# Minibinder mutations against a Rhodobacterales immunity-domain protein

A loop tryptophan offers its broad ring to the binder at this site, which also takes in polar loops and a partly hydrophobic helical patch. The target is an Immunity MXAN-0049 protein domain-containing protein from Rhodobacterales, and the binder is a 65-residue minibinder with two helices. All structures and binding effects here are computed, not measured.

Target sequence: MVHVFDMQPGKVQIPVETPERNERFMNPARGEEGVRAVSAWRDGARRSVPEELPKVLVADKPRKTWPDAFTGWHGILVVSGRARDVIERFDPGLHQFFEVPLRTKRGVEIEGPWFIVNVTVRQSSIVVEKSRVLANDDFPDTLCSFWVNSTTKDVVVDTKRLFPDIHFWREARFEGSRLGSDASVAALKEAGVKFFPSYRATNLADVETK

Starting binder: RREYFKRMYREIYKIFYGEMREEFFREDYKLKGAGDEKLDKIRRELLKKYKKKFLKYFKKFVKNQ

Predicted starting complex, target first:
Amino acid sequence: MVHVFDMQPGKVQIPVETPERNERFMNPARGEEGVRAVSAWRDGARRSVPEELPKVLVADKPRKTWPDAFTGWHGILVVSGRARDVIERFDPGLHQFFEVPLRTKRGVEIEGPWFIVNVTVRQSSIVVEKSRVLANDDFPDTLCSFWVNSTTKDVVVDTKRLFPDIHFWREARFEGSRLGSDASVAALKEAGVKFFPSYRATNLADVETK
Amino acid sequence: RREYFKRMYREIYKIFYGEMREEFFREDYKLKGAGDEKLDKIRRELLKKYKKKFLKYFKKFVKNQ
Repeated sequence: MVHVFDMQPGKVQIPVETPERNERFMNPARGEEGVRAVSAWRDGARRSVPEELPKVLVADKPRKTWPDAFTGWHGILVVSGRARDVIERFDPGLHQFFEVPLRTKRGVEIEGPWFIVNVTVRQSSIVVEKSRVLANDDFPDTLCSFWVNSTTKDVVVDTKRLFPDIHFWREARFEGSRLGSDASVAALKEAGVKFFPSYRATNLADVETK
Repeated sequence: RREYFKRMYREIYKIFYGEMREEFFREDYKLKGAGDEKLDKIRRELLKKYKKKFLKYFKKFVKNQ
């Protein structure tokens, strides 16, 4: 079975600044370098190298507690060591983890460890024509996204299209998506991972038997 | 050279599209219980805004190559 991680900015977002984006991407003269950096975070199909990643994450506001998983600006996924350990246990050697300090604007370090995560596996299980999704007007075949209020009934997946030993992945047509197996979601909960929300997708087989 | 700029056009477009989605999801319109029709109207306005930003950036990107 398949879960969709609801990590979109409107659900689990802690604004963290990545000053490197403004210095690299927003300068068109360094545009290719900037594109490589931001693409390493969004696409997931390409392995990142350390110089493409931010050296520090700066929280925009103080918080009393920090979730074990959150998205920063520009699609960066950040996880605690607890969440990293689950992901690595289920998909050993597949995904990249880059340790990064998380600090307040006043320079106070937030107790870690914290990791920027590149979920490197792309799969194509979502049956778009049976799902309630958004297609980009200019690239409708490759740039799909979920509605903010998406839930189980809105996402239909064909599990026959999945490799059975992959537990964390991105959907090829859905930029910024993260999905997981039932077992991986259960393990995150058992490990006490805070605020890593997901919903189960609808299995195509259950739709077709009607 | 033309294939390079086609590839870069697509990659930069995707980045600006992602920024549009981040603004759309961060803004209160989705959290205020707006219906699908109103949300789609807001999304389309943001798409227009970010397409303009993208084209301005890409024009400068091409000039600097």

Each trial mutates the running best, initially the starting binder, and is compared with it.

Trial 1. Bearing Arg21 to Glu in its first helix, the binder is predicted to bind more strongly. Both side chains hydrogen-bond to target Ser145, though only arginine also packs against it. Binder Glu22 meanwhile loses its salt bridge to target Arg42 and its packing on target His74, so the contacts do not explain the gain. Glu21 is carried forward.

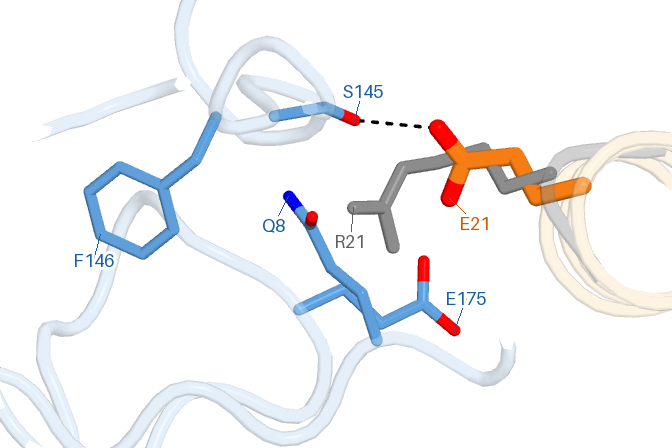
Arg21 to Glu, with the old side chain in gray, the new one in orange, and target Gln8, Ser145, Phe146 and Glu175 in blue. Only one of the repeated predictions is pictured each time, with dashes for its possible hydrogen bonds; the text goes by what most predictions agree on, which may be fewer bonds.

Trial 2. Glu11 to Phe, in the first helix, is a predicted regression from the running best. Glutamate hydrogen-bonds to target Ser39, despite the like charge of target Asp43 nearby, while phenylalanine rests on target Val35. The polar contact may be worth more than the new packing, and Glu11 stays.

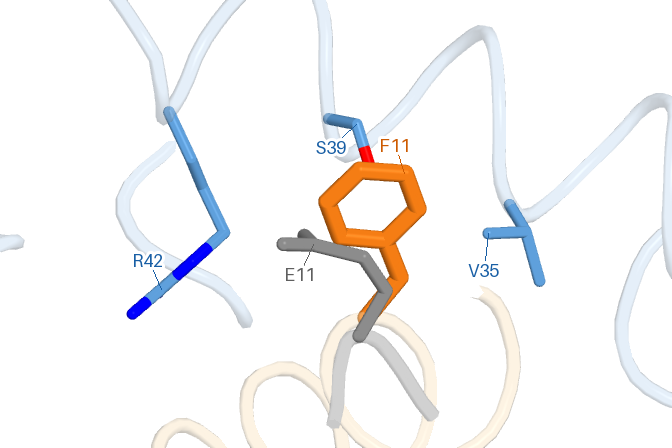
Glu11 to Phe, with target Val35, Ser39 and Arg42.

Trial 3. Consider Glu11 to Trp, Tyr13 to Leu and Glu22 to Ile, all in the first helix, which together greatly worsen predicted binding. The original residues hydrogen-bond to the target: Glu11 to Ser39, Tyr13 to Asn136 and Asp138, and Glu22 to the His74 backbone. The variant cannot be placed reliably on the target and is dropped. This trial alone cannot apportion the blame.

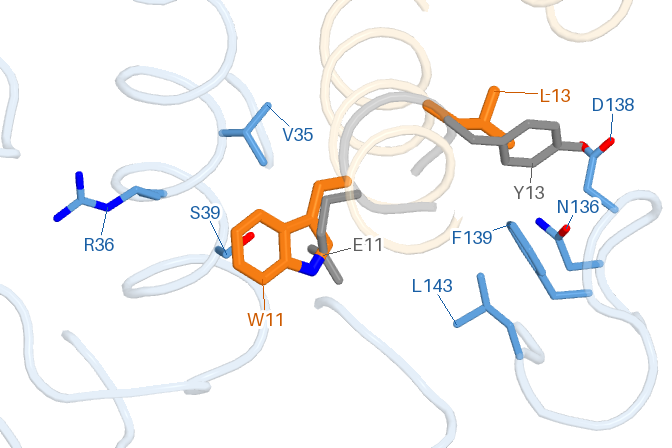
Tyr13 to Leu and Glu11 to Trp, with target residues including Val35, Ser39, Asn136 and Asp138.

Trial 4. Bearing Met8 to Leu, Ile12 to Val and Lys14 to Arg in the first helix, the binder is predicted to bind less strongly. Met8 packs against target Glu32 and Val35, and Ile12 against Val35, but their shorter replacements only graze the surface. Arg14 keeps lysine's salt bridge to target Asp43 and adds one to target Glu175. Looser packing may outweigh that addition, though no mutation is isolated. None is kept.

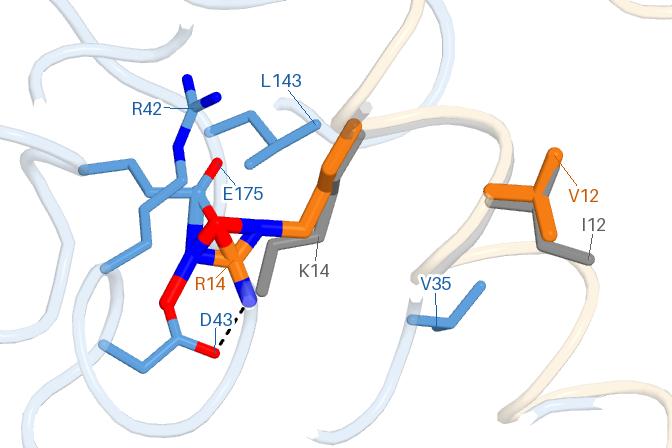
Lys14 to Arg and Ile12 to Val, with target residues including Val35, Asp43 and Glu175.

Trial 5. Asp28 to Lys, late in the first helix, is a predicted improvement on the running best. Aspartate has no steady partner, whereas lysine hydrogen-bonds to the target's Asn149 and Val148 backbone. Its greater reach and ability to donate hydrogen bonds probably suit this loop. Binder Asp36 also gains a hydrogen bond to target Trp147, the loop tryptophan. Lys28 is carried forward.

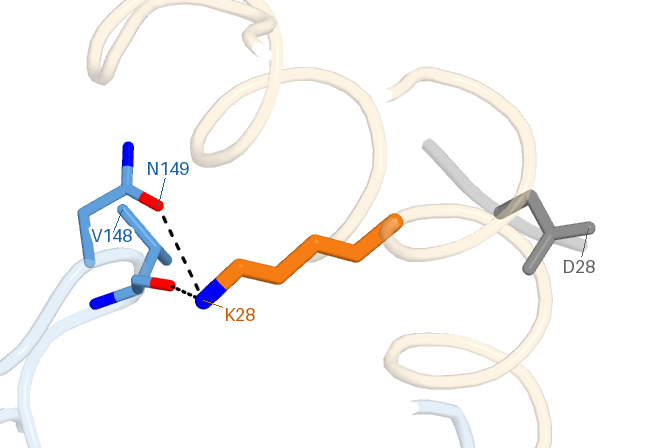
Asp28 to Lys, with target Val148 and Asn149.

Trial 6. Consider Phe16 to Glu and Tyr17 to Gln in the first helix, with Arg43 to Tyr in the second, which together sharply weaken predicted binding. Beforehand, the three pack against target Met26, Leu143 and Leu134 respectively, and Tyr17 and Arg43 hydrogen-bond to target Ser145. Afterward, no dependable binding arrangement emerges. Replacing two packed rings with polar groups is a plausible but untested cause. All three mutations are dropped.

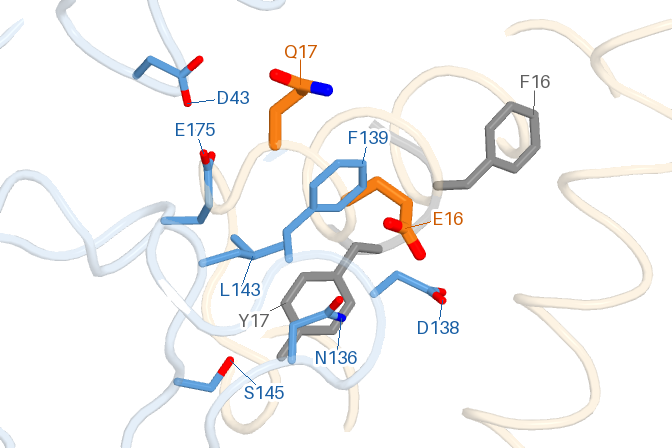
Tyr17 to Gln and Phe16 to Glu, overlaid on the earlier design's pose, with target residues including Asn136, Leu143 and Ser145.

Trial 7. With Phe25 to Lys in the first helix, the binder has about the same predicted binding strength. The ring lies against target Gln8 and Pro9, and lysine keeps only Pro9. Binder Glu22 trades its hydrogen bonds to the target's His74 and Gly75 backbone for one to target Gln13, while binder Tyr29 picks up target Pro9. These shifts may balance out, and Phe25 stays.

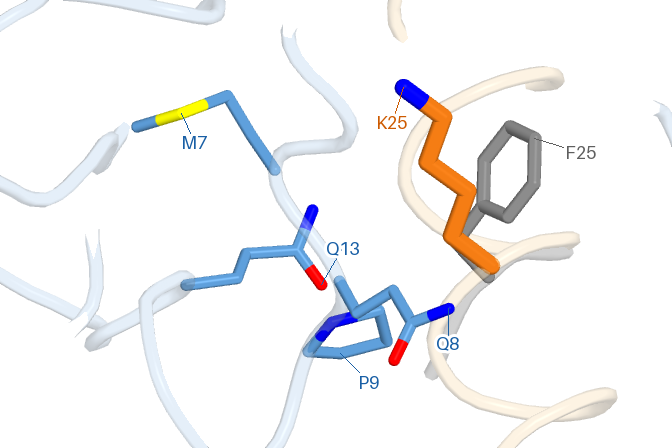
Phe25 to Lys, with target Met7, Gln8, Pro9 and Gln13.

Trial 8. Glu22 to Ile, alone this time, is a large predicted regression from the running best. Glutamate packs against the target's Pro9 and Trp73 and hydrogen-bonds to its His74 and Gly75 backbone. Isoleucine's side chain cannot form such bonds, and the variant's placement becomes uncertain. Since trial 7 loses those particular bonds harmlessly, the need may be for a flexible polar residue more generally. This mutation could also account for trial 3, and it is dropped.

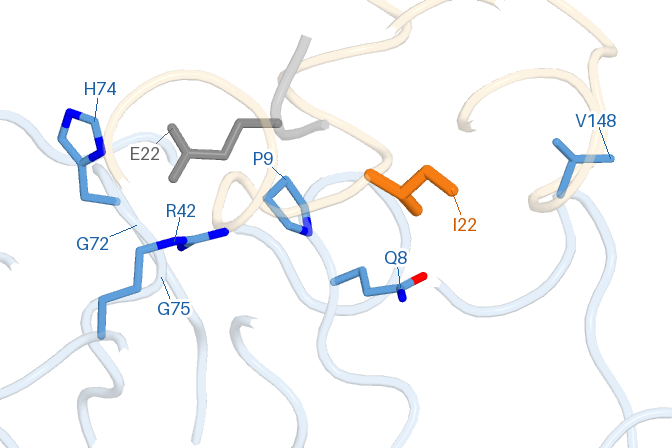
Glu22 to Ile, overlaid on the earlier design's pose, with target residues including Pro9, His74 and Gly75.

Trial 9. Consider Ile15 to Val, in the first helix, which leaves predicted binding about the same. Isoleucine touches target Met26, Val35, Val38 and His74, while the smaller valine retains only Val38. The contacts do not explain why that loss costs so little. Ile15 stays.

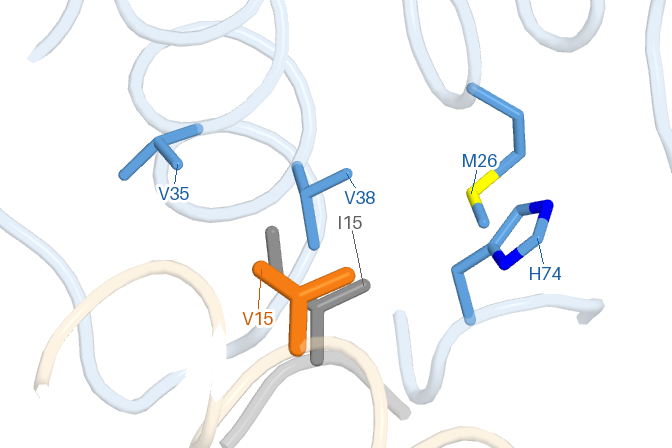
Ile15 to Val, with target Met26, Val35, Val38 and His74.

Trial 10. Bearing Tyr17 to Phe, the binder is expected to bind less strongly. The first-helix ring still meets target Leu143, but without its hydroxyl it cannot hydrogen-bond to target Ser145. Binder Lys28 and Asp36 also lose hydrogen bonds to target Val148 and Trp147, respectively. The hydroxyl may help seat the binder along this loop, and Tyr17 stays.

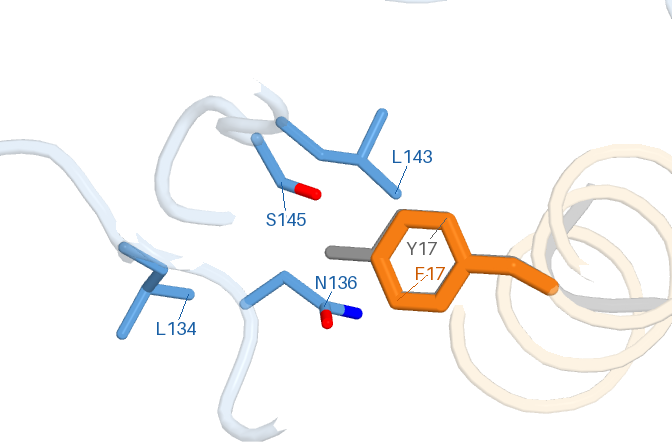
Tyr17 to Phe, with target Leu134, Asn136, Leu143 and Ser145.

Trial 11. Phe25 to Tyr in the first helix, Gly35 to Ser in the connecting loop and Asp40 to Leu in the second helix together give a predicted improvement on the running best. Tyr25 keeps target Gln8 but loses target Pro9, and Ser35, like glycine, only brushes target Asn149. Leu40 extends aspartate's packing on target Trp147 to the neighboring Val148. That hydrophobic match is a plausible contributor, but the credit belongs to the set. All three are carried forward.

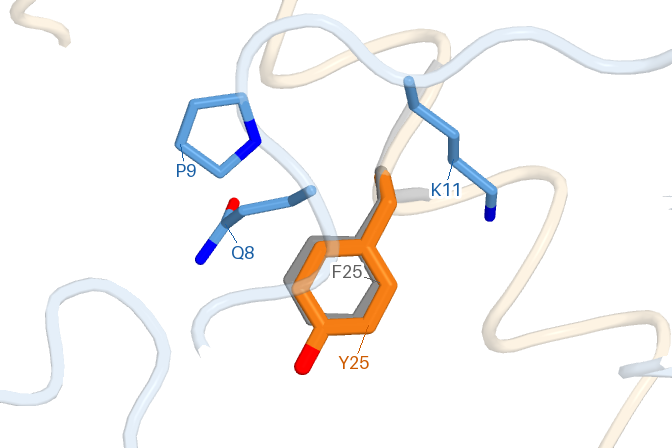
Phe25 to Tyr, with target Gln8, Pro9 and Lys11.

Trial 12. Consider Arg26 to Glu, in the first helix, which leaves modelled binding essentially alone. Packing shifts from target Gln13 to target Pro9. Neither side chain forms a salt bridge with the target, which may explain why reversing the charge matters little. Arg26 stays.

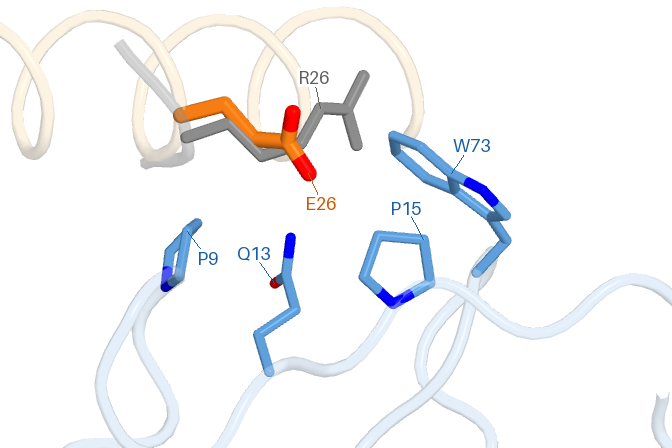
Arg26 to Glu, with target Pro9, Gln13, Pro15 and Trp73.

Trial 13. Bearing Ile12 to Leu in the first helix, the binder is predicted to bind with roughly unchanged strength. Both residues sit against target Val35, which apparently accepts either shape of an equally sized hydrophobic group. Ile12 stays.

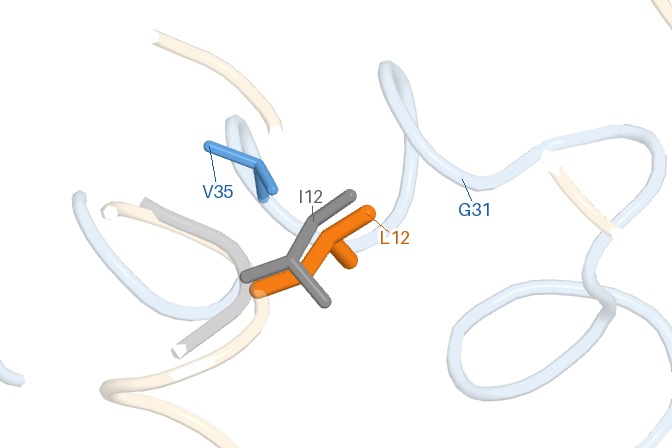
Ile12 to Leu, with target Gly31 and Val35.

Trial 14. Tyr13 to Leu, on its own, brings little predicted change from the running best. Leucine keeps the packing against target Asp138 and Phe139, but gives up tyrosine's hydrogen bonds and its packing against target Asn136 and Leu143. Binder Tyr17 switches its hydrogen bond from target Ser145 to target Asn136, perhaps compensating. Tyr13 stays.

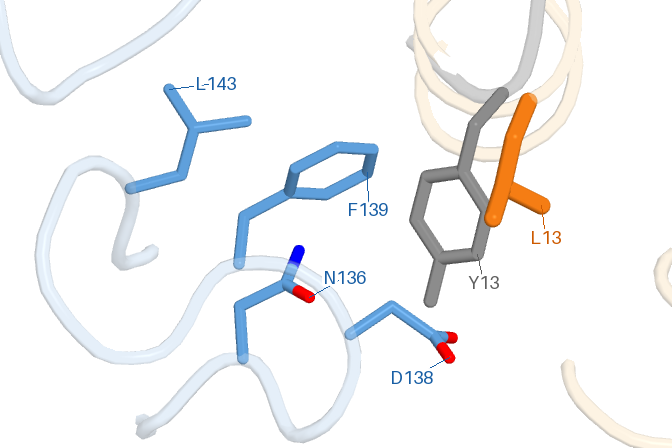
Tyr13 to Leu, with target Asn136, Asp138, Phe139 and Leu143.

Trial 15. Consider Tyr25 to Arg and Lys28 to Tyr in the first helix, with Tyr57 to Phe in the second, which together worsen predicted binding. Position 25 moves from target Gln8 to target Pro9 and Val148. Phe57 keeps tyrosine's contacts with target Met26, Asn27 and Pro28 and adds target Val35. Tyr28 packs against the target's Val148 and Asn149 but lacks lysine's hydrogen bonds to them and to Gln8. Those lost bonds may matter, as trial 5 suggests, though the effects are not separated here. None of the mutations is kept.

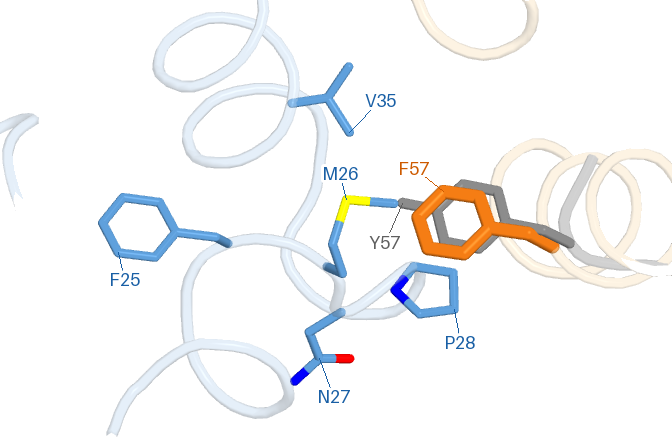
Tyr57 to Phe, with target Phe25, Met26, Asn27, Pro28 and Val35.

The overall best is the design from trial 11, which is predicted to bind far better than the start. It carries Arg21 to Glu, Phe25 to Tyr, Asp28 to Lys, Gly35 to Ser and Asp40 to Leu.

Final binder: RREYFKRMYREIYKIFYGEMEEEFYREKYKLKGASDEKLLKIRRELLKKYKKKFLKYFKKFVKNQ

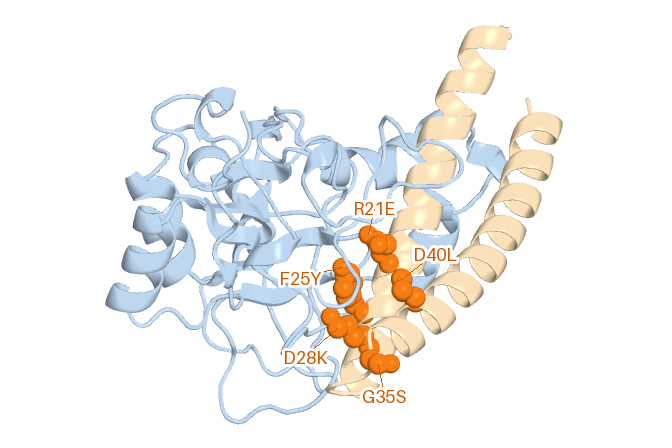
The final complex, with the target in pale blue, the binder in pale orange and side chains that differ from the start as orange spheres.

Along the target's tryptophan loop, the predictions favor a binder with a long hydrogen-bond donor such as lysine at position 28, tyrosine with its hydroxyl at 17, and glutamate over arginine at 21. Leucine at 40, against target Trp147 and Val148, is favored in company with binder Tyr25 and Ser35. Elsewhere, they favor keeping glutamate at 22, beside target His74, and hydrophobic side chains at 8, 12, 15 and 16 over the patch around target Met26 and Val35.

Binder positions 12, 13, 15, 25 and 26 each tolerate the single mutation tried there. The predictions argue against replacing Glu22 or Glu11 with hydrophobic residues and against removing the Tyr17 hydroxyl. With less certainty, because the evidence comes from combined mutations, they also disfavor shortening positions 8 and 12 together or swapping the rings at 16 and 17 for polar side chains.